# A nanobody against signal peptidase I

The target is signal peptidase I from Lachnotalea glycerini, possibly a single domain of it: MQDGRFDLDSSSAKDFMSFLFEKKKINKIKIIGKSMEPTIMKGEVVRFENDISNLKVGDIVLFFNKDHLTTHRICEIILNYNTKYYITRGDSENSGVEKIKEEIILGKVLL

The starting nanobody is: EVQLVESGGGLVQAGGSLRLSCVASGIDISDHLMAWYRQPPGNERDWVATIHEEYIRYADSVKGRFTVSRDNAKNTLYLQMNSLEPEDTATYYCWDLQEQIWGQGTLVTVSS

Modelled complex:
């Protein structure tokens, strides 16, 4: 069956990746950046799980921003009314900071 | 060394067809999540399609016109593009999730 039909309603890259992660077809990824050094070295293959129901400060998350995967640590969790935001940063000294919602988080890294 | 090399791009008239190839070397991609993206001139890179094993998904803009396939014996990913429109003009890239690498791209130009 190569006509592209599946049990998915999603047409976005992120939603399809989330579906595949939930199916546990993909549970490893190579880290190509240095932003998590020395905790995770460039080139290291890490495992992750798609259960993000109990994220905490200190957890390392994988999130997808359009066409880039980023692996960073949760530094702060902000609850603004009914919306939860995560402040993420890499462990290296020069890492930038992101403010993200749960909807773009694909999984939690298992160290 | 792990590499992805796209080929098959070129100039085609509207309504025409092209088949792009993405040959992987240094790694077996048969169970990897692979994707096609395209970057129109002066614009950001846009998702086209993703394949993992039997699961395939297309962006709405190409659904019904483009088909992704894979030949595991040749370690190659294909994009069959039919009914091409000028809006399909872009540099096309393949991407491997697990390795997080991109190919160099192949330019497709669709003329009216």
């Amino acid at each position: 069956m190569q006509d592209g039909r599946f049990d998915l309603d999603s047409s976005s890259a992120k939603d399809f990746m989330s579906f595949l992660f939930e199916k546990k077809k993909i549970n490893k990824i190579k880290i190509i950046g240095k932003s998590m050094e020395p905790t995770i070295m460039k080139g290291e293959v890490v495992r992750f799980e798609n259960d993000i129901s109990n994220l905490k400060v200190g957890d390392i998350v994988l999130f997808f921003n359009k066409d880039h995967l980023t692996t960073h640590r949760i530094c702060e969790i902000i609850l603004n009314y009914n919306t939860k935001y995560y402040i993420t940063r890499g462990d290296s000294e020069n890492s930038g900071v992101e403010k993200i919602k749960e909807e773009i988080i694909l999984g939690k890294v298992l160290l | 060394e792990v590499q992805l090399v796209e080929s098959g791009g070129g100039l085609v008239q509207a309504g025409g067809s092209l088949r792009l190839s993405c040959v992987a070397s240094g790694i077996d991609i048969s169970d990897h999540l692979m994707a096609w993206y395209r970057q129109p001139p002066g614009n950001e890179r846009d998702w086209v399609a993703t394949i993992h094993e039997e699961y395939i998904r297309y962006a709405d803009s190409v659904k019904g016109r483009f088909t992704v396939s894979r030949d595991n014996a040749k370690n190659t990913l294909y994009l069959q593009m039919n009914s091409l429109e000028p809006e399909d003009t872009a540099t096309y890239y393949c991407w491997d999730l697990q390795e997080q690498i991109w190919g160099q791209g192949t330019l497709v130009t669709v003329s009216s």

The site on the target combines a helical face (Phe16, Met17, Phe19, Leu20, Phe21), a strand running through Ile29 and Lys30, and a patch around Lys66, Asp67 and Leu69. Numbering is sequential along each chain and follows no antibody scheme.

Every structure and effect here is computed, with no experiment to confirm it. Each mutant is compared with the template, the best design so far, which changes only where stated. Swaps are always in the binder.

## CDR2 and the helical face

Binder Ile56 only grazes target Phe6 and Phe16. What is the impact of Ile56Ser on binding strength?

Prediction: essentially none. Serine still brushes Phe16, and the position seems too peripheral for size to matter much.

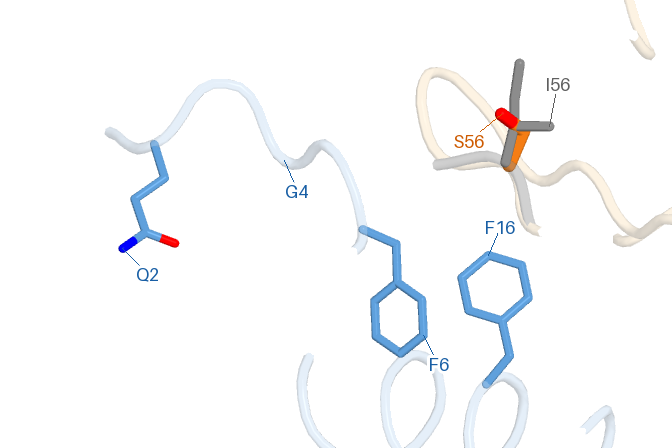
Ile56Ser near target Phe6 and Phe16, with the old side chain gray, the new one orange and target residues blue. Here and below, any dashes link polar atoms that lie close in one sampled model; the discussion ignores those that don't recur across predictions.

Its neighbor Arg57 lies against target Leu8, Ser10 and Phe16 and hydrogen-bonds to the Ser10 backbone. Would Ile56Val with Arg57Tyr raise or lower binding?

Prediction: lower it, most likely. No reliable pose emerges. Since position 56 tolerates serine, suspicion falls on losing the arginine, though this pair cannot prove it.

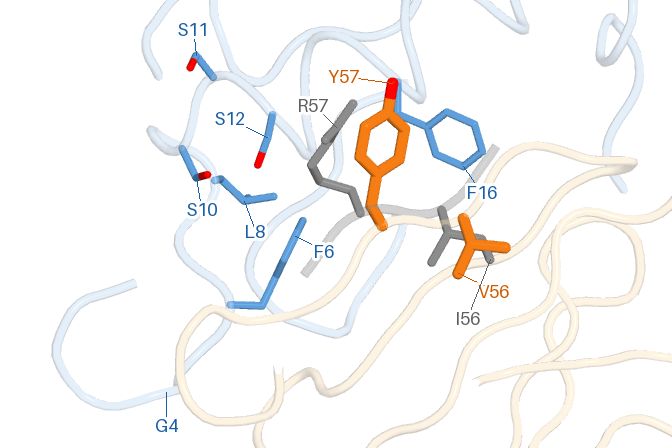
Ile56Val and Arg57Tyr near target Phe6, Leu8, Ser10 and Phe16.

Binder His52 rests on target Leu20, Lys25 and Ile26. If His52Val were the only difference, would binding remain the same?

Prediction: yes, roughly. Valine makes no lasting contact, which suggests that histidine contributes little in this template.

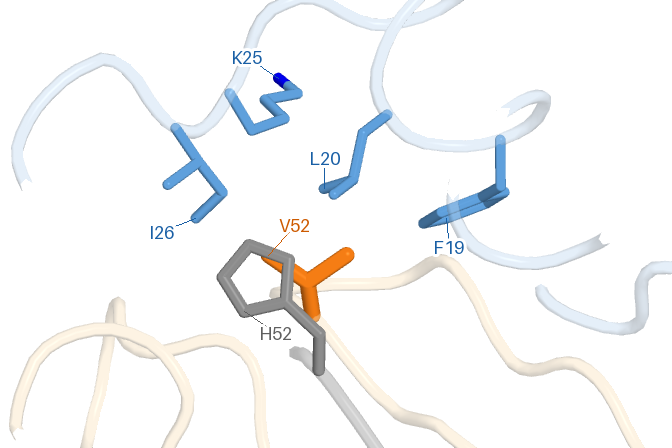
His52Val near target Leu20, Lys25 and Ile26.

## CDR3 and the strand

Binder Gln98 forms a backbone-to-backbone hydrogen bond with target Lys30. Does Gln98Phe hurt or help?

Prediction: it helps. The bond survives, and the ring adds packing against target Lys28, Ile29 and Val45, probably covering nonpolar surface that glutamine leaves unused. Elsewhere, binder Leu33 reaches Met17 and Glu53 loses its salt bridge to Lys25. This mutant becomes the template.

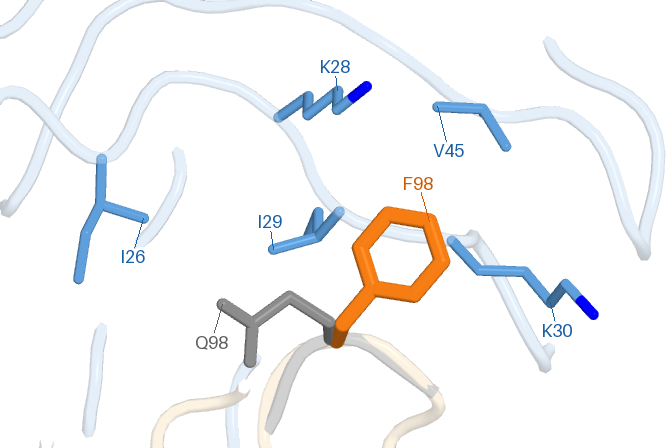
Gln98Phe beside target Lys28, Ile29, Lys30 and Val45.

Binder Leu97 sits among target Phe21, Ile26, Ile29 and Leu69. Does Leu97Phe outperform the template?

Prediction: yes, by a wide margin. Phenylalanine gives up Ile26 but keeps the others and reaches Met17 and Phe48. The larger ring appears to fill this hydrophobic pocket more completely. The template now carries both phenylalanines.

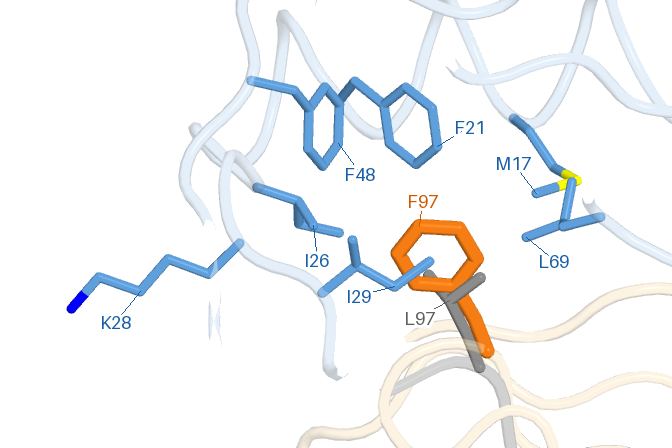
Leu97Phe among target Met17, Phe21, Ile26, Ile29, Phe48 and Leu69.

Phe97 occupies that pocket, while binder Gln100 touches target Ile29, Ile32 and Leu69 and hydrogen-bonds to the Lys30 backbone. What is the net effect of Phe97Tyr with Gln100Ile?

Prediction: a large loss, with no trustworthy pose. Burying a hydroxyl could be costly, as could removing glutamine's amide; the two effects cannot be separated here.

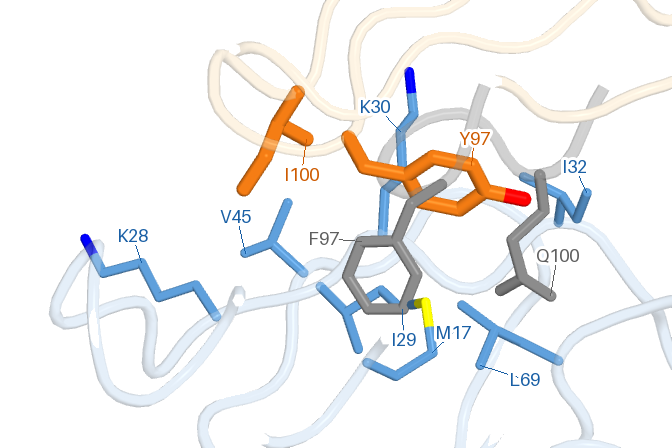
Phe97Tyr and Gln100Ile near target Met17, Ile29, Lys30, Ile32 and Leu69.

## Across CDR2 and CDR3

In this template, binder Arg57 packs only against target Phe16, and Gln100 still holds the strand. What is the impact of Arg57Leu with Gln100Leu?

Prediction: binding strength falls sharply, and the pose is uncertain. Both positions lose their polar groups, and either could be responsible.

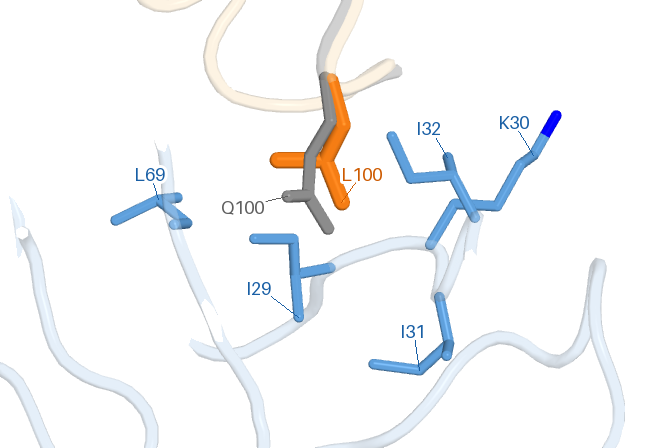
Gln100Leu near target Ile29, Lys30, Ile32 and Leu69, with the mutant laid onto the template's pose.

Binder Thr50 touches target Phe16, and His52 now meets Leu20, Lys24 and Ile26. Would Thr50Val with His52Arg raise or lower binding?

Prediction: lower it, and greatly. Valine keeps Phe16; arginine trades Ile26 for a hydrogen bond to Asn27. Farther off, binder Arg45 loses its salt bridge to target Asp67. A positive charge beside target Lys24 may be unwelcome, but neither swap is isolated here.

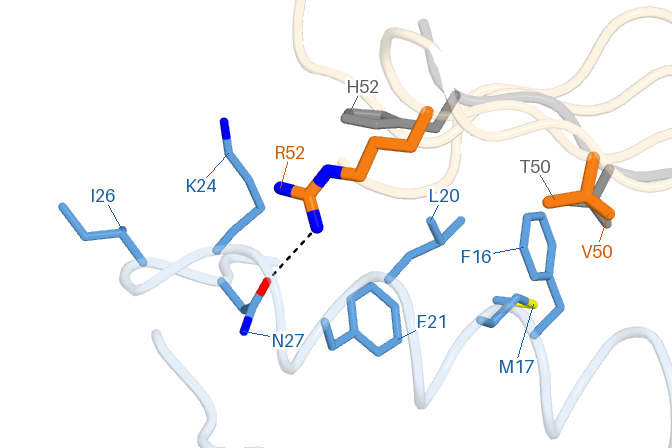
Thr50Val and His52Arg near target Phe16, Leu20, Lys24, Ile26 and Asn27.

Return to Arg57, lying on target Phe16. If Arg57Pro were the only difference, would binding remain the same?

Prediction: no, it would drop steeply. Proline still touches Phe16, so the contacts do not explain this. It may strain the binder's backbone.

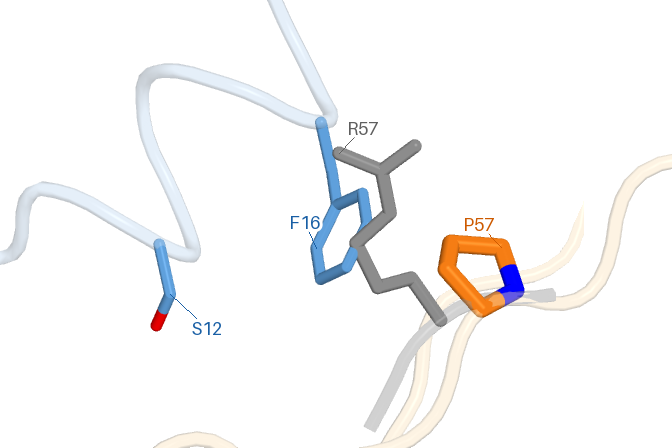
Arg57Pro near target Ser12 and Phe16.

Gln100 offers both packing and a hydrogen bond to the target's strand. Does Gln100Pro hurt or help?

Prediction: it hurts badly, leaving no dependable pose. Proline cannot donate a hydrogen bond and may bend CDR3. Like isoleucine and leucine, it lacks the amide, a plausible common thread.

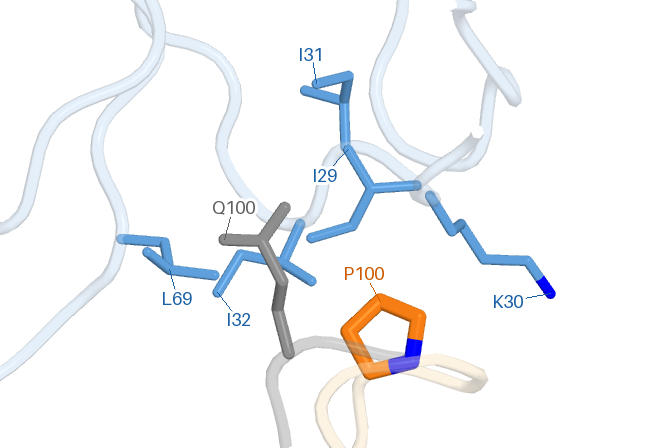
Gln100Pro near target Ile29, Lys30, Ile32 and Leu69.

Arg57's partner is the nonpolar ring of target Phe16. Does Arg57Ile outperform the template?

Prediction: no, it underperforms. Isoleucine also packs against Phe16, so that contact alone is not enough. Arginine's length or charge may matter, perhaps through attraction to the aromatic face.

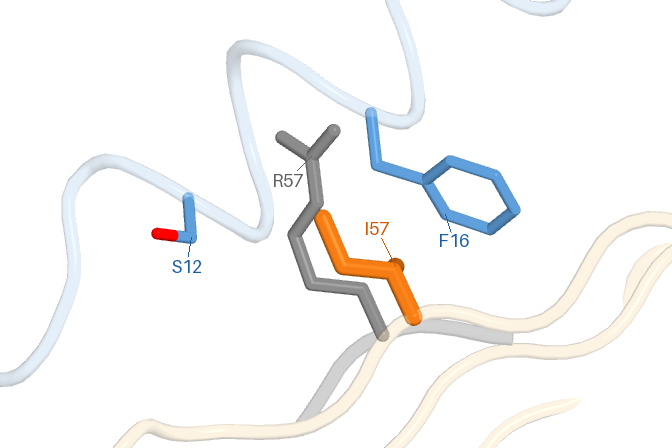
Arg57Ile near target Ser12 and Phe16.

Binder Tyr55 spans target Phe16, Phe19, Leu20, Lys23 and Lys24, while Phe98 covers Lys28 through Lys30 and Val45. What is the net effect of Tyr55Pro with Phe98Gln?

Prediction: a heavy loss, without a credible pose. Returning to glutamine presumably surrenders the earlier gain, and removing the tyrosine may add to the cost.

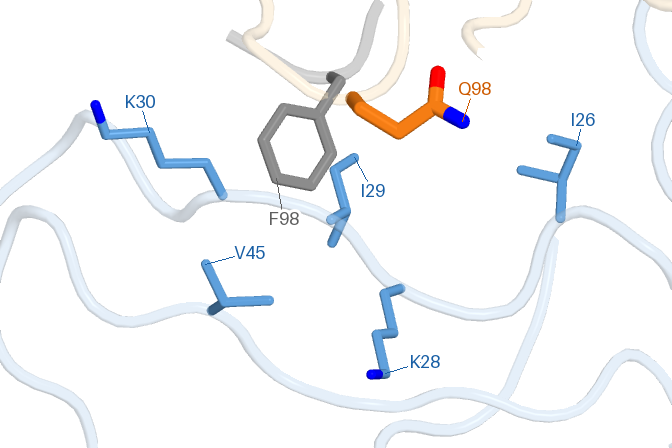
Phe98Gln beside target Lys28, Ile29, Lys30 and Val45.

## Between the helix and the strand

Leu33, in the binder's CDR1, nestles against target Met17, Leu20 and Phe21. What is the impact of Leu33Lys?

Prediction: binding strength decreases greatly, and the binder cannot be placed with confidence. The likely cause is a charge forced among nonpolar side chains.

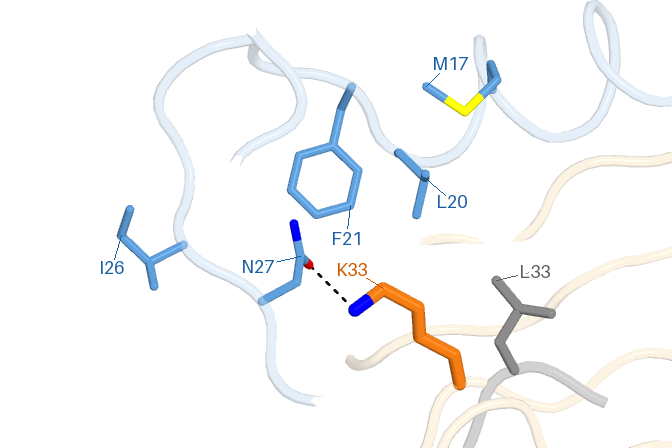
Leu33Lys near target Met17, Leu20 and Phe21.

Again Leu33 faces the helix and Phe98 the strand. Would Leu33Asp with Phe98Val raise or lower binding?

Prediction: lower it, by a lot, with no reliable pose. The result fits a dislike of either charge at position 33, although shrinking Phe98 may contribute too.

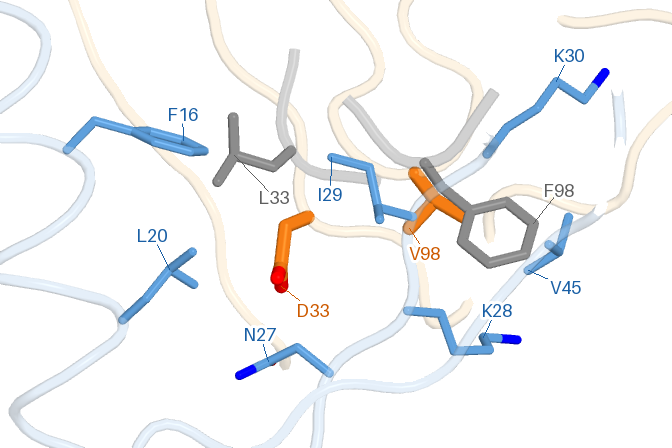
Leu33Asp and Phe98Val near target Leu20, Lys28, Ile29 and Val45.

Binder Trp95 bridges target Met17 and Leu69. If Trp95Glu were the only difference, would binding remain the same?

Prediction: no, it would fall markedly. Glutamate finds no stable partner, and binder Glu99 stops packing against Lys30. A smaller, charged side chain probably leaves this hydrophobic surface poorly covered.

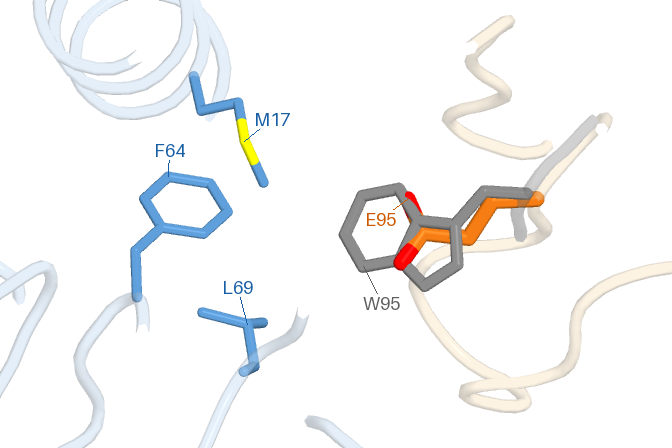
Trp95Glu near target Met17, Phe64 and Leu69.

## Around target Phe16 and the lysines

Binder Thr50 leans on target Phe16. Does Thr50Val, by itself, hurt or help?

Prediction: it hurts. Valine retains Phe16, but the pose shifts: binder Glu53 exchanges its salt bridge from Lys24 to Lys25, and Arg45 stops packing against Asp67. Threonine's hydroxyl may help position CDR2. The loss is milder than with His52Arg included, suggesting that arginine adds its own penalty.

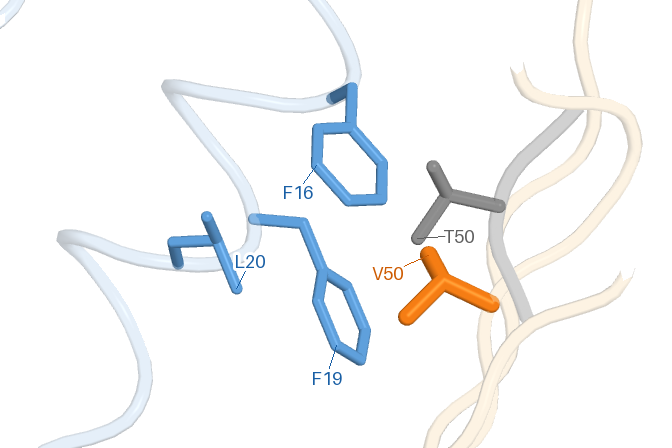
Thr50Val near target Phe16, Phe19 and Leu20.

Arg57 rests on target Phe16, and binder Glu99 packs against Lys30 and forms a salt bridge with it. Does Arg57Tyr with Glu99Leu outperform the template?

Prediction: no, it falls far short. Tyrosine touches Phe16 and Phe19, but leucine only skims Lys30 and Ile32. The pose moves, and binder Glu53 loses its bridge to Lys24. The missing charge pairs may matter, though the blame cannot be divided between the swaps.

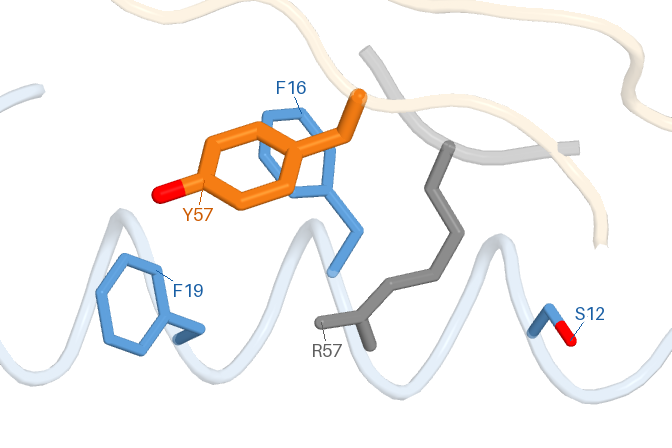
Arg57Tyr near target Ser12, Phe16 and Phe19.

Binder His52 contacts target Leu20, Lys24 and Ile26, while Glu54 just grazes Lys24. What is the net effect of His52Tyr with Glu54Asp?

Prediction: a net gain. Tyrosine keeps the same partners, and aspartate has no persistent contact. The larger ring may fit more snugly, but the contacts do not settle which swap helps. Both enter the template.

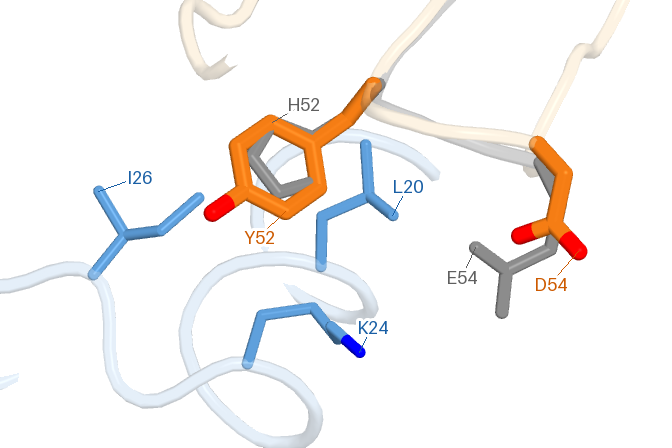
His52Tyr and Glu54Asp near target Leu20, Lys24 and Ile26.

Thr50 still sits against target Phe16. What is the impact of Thr50Ser?

Prediction: binding strength decreases. Serine keeps Phe16 and binder Tyr52 gains a hydrogen bond to the Lys25 backbone, but Leu33 loses Phe21 and Glu53 loses its bridge to Lys24. Valine lacks threonine's hydroxyl and serine its methyl, so both groups may be needed.

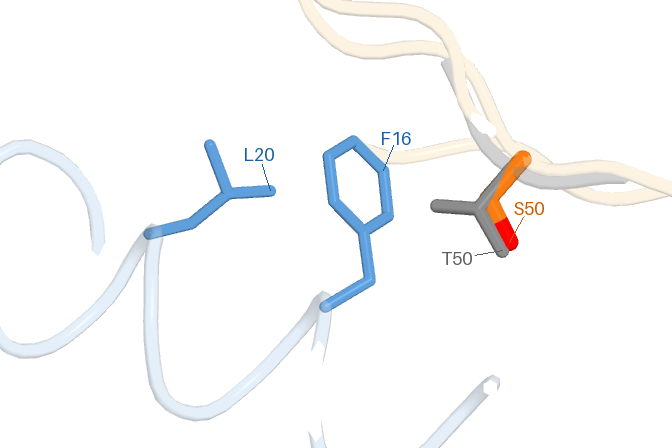
Thr50Ser near target Phe16 and Leu20.

## What this target asks of a binder

The best design carries His52Tyr, Glu54Asp, Leu97Phe and Gln98Phe. Its modelled interface is confident, and it is predicted to bind far better than the starting nanobody: EVQLVESGGGLVQAGGSLRLSCVASGIDISDHLMAWYRQPPGNERDWVATIYEDYIRYADSVKGRFTVSRDNAKNTLYLQMNSLEPEDTATYYCWDFFEQIWGQGTLVTVSS

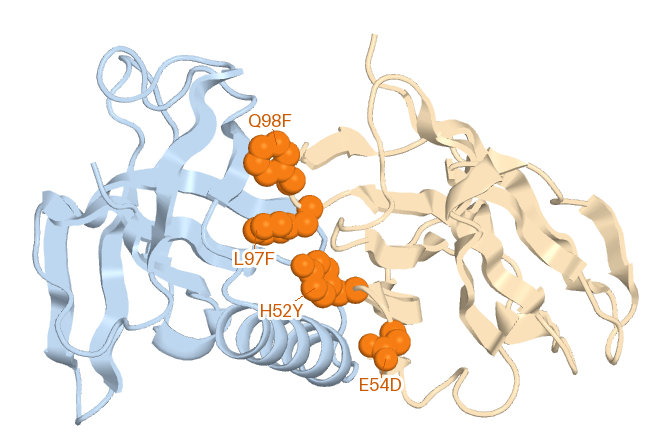
The final complex, with the target pale blue, the binder pale orange and side chains that differ from the start as orange spheres.

The predictions favor a hydrophobic center. Binder Phe97 fills the pocket formed by target Met17, Phe21, Ile29, Phe48 and Leu69, with Leu33 and Trp95 alongside. Phe98 adds an aromatic cover over the strand and target Val45.

Around that center, they favor keeping particular polar side chains: Gln100 for its hydrogen bond to the target's Lys30 backbone, and Thr50 and Arg57 against Phe16. Tyrosines at 52 and 55 lie on the helix, and binder Glu44, Arg45, Glu53 and Glu99 pair with target Lys66, Asp67, Lys24 and Lys30, respectively, though these contributions are not individually established. Position 56 appears tolerant.

The predictions argue against charges at 33 or 95, proline at 57 or 100, and even conservative replacements of Thr50. A nonpolar neighbor on the target does not by itself justify a more hydrophobic side chain: the isolated computed gains come from enlarging the packing surface at 97 and 98 while preserving the hydrogen bonds to the strand.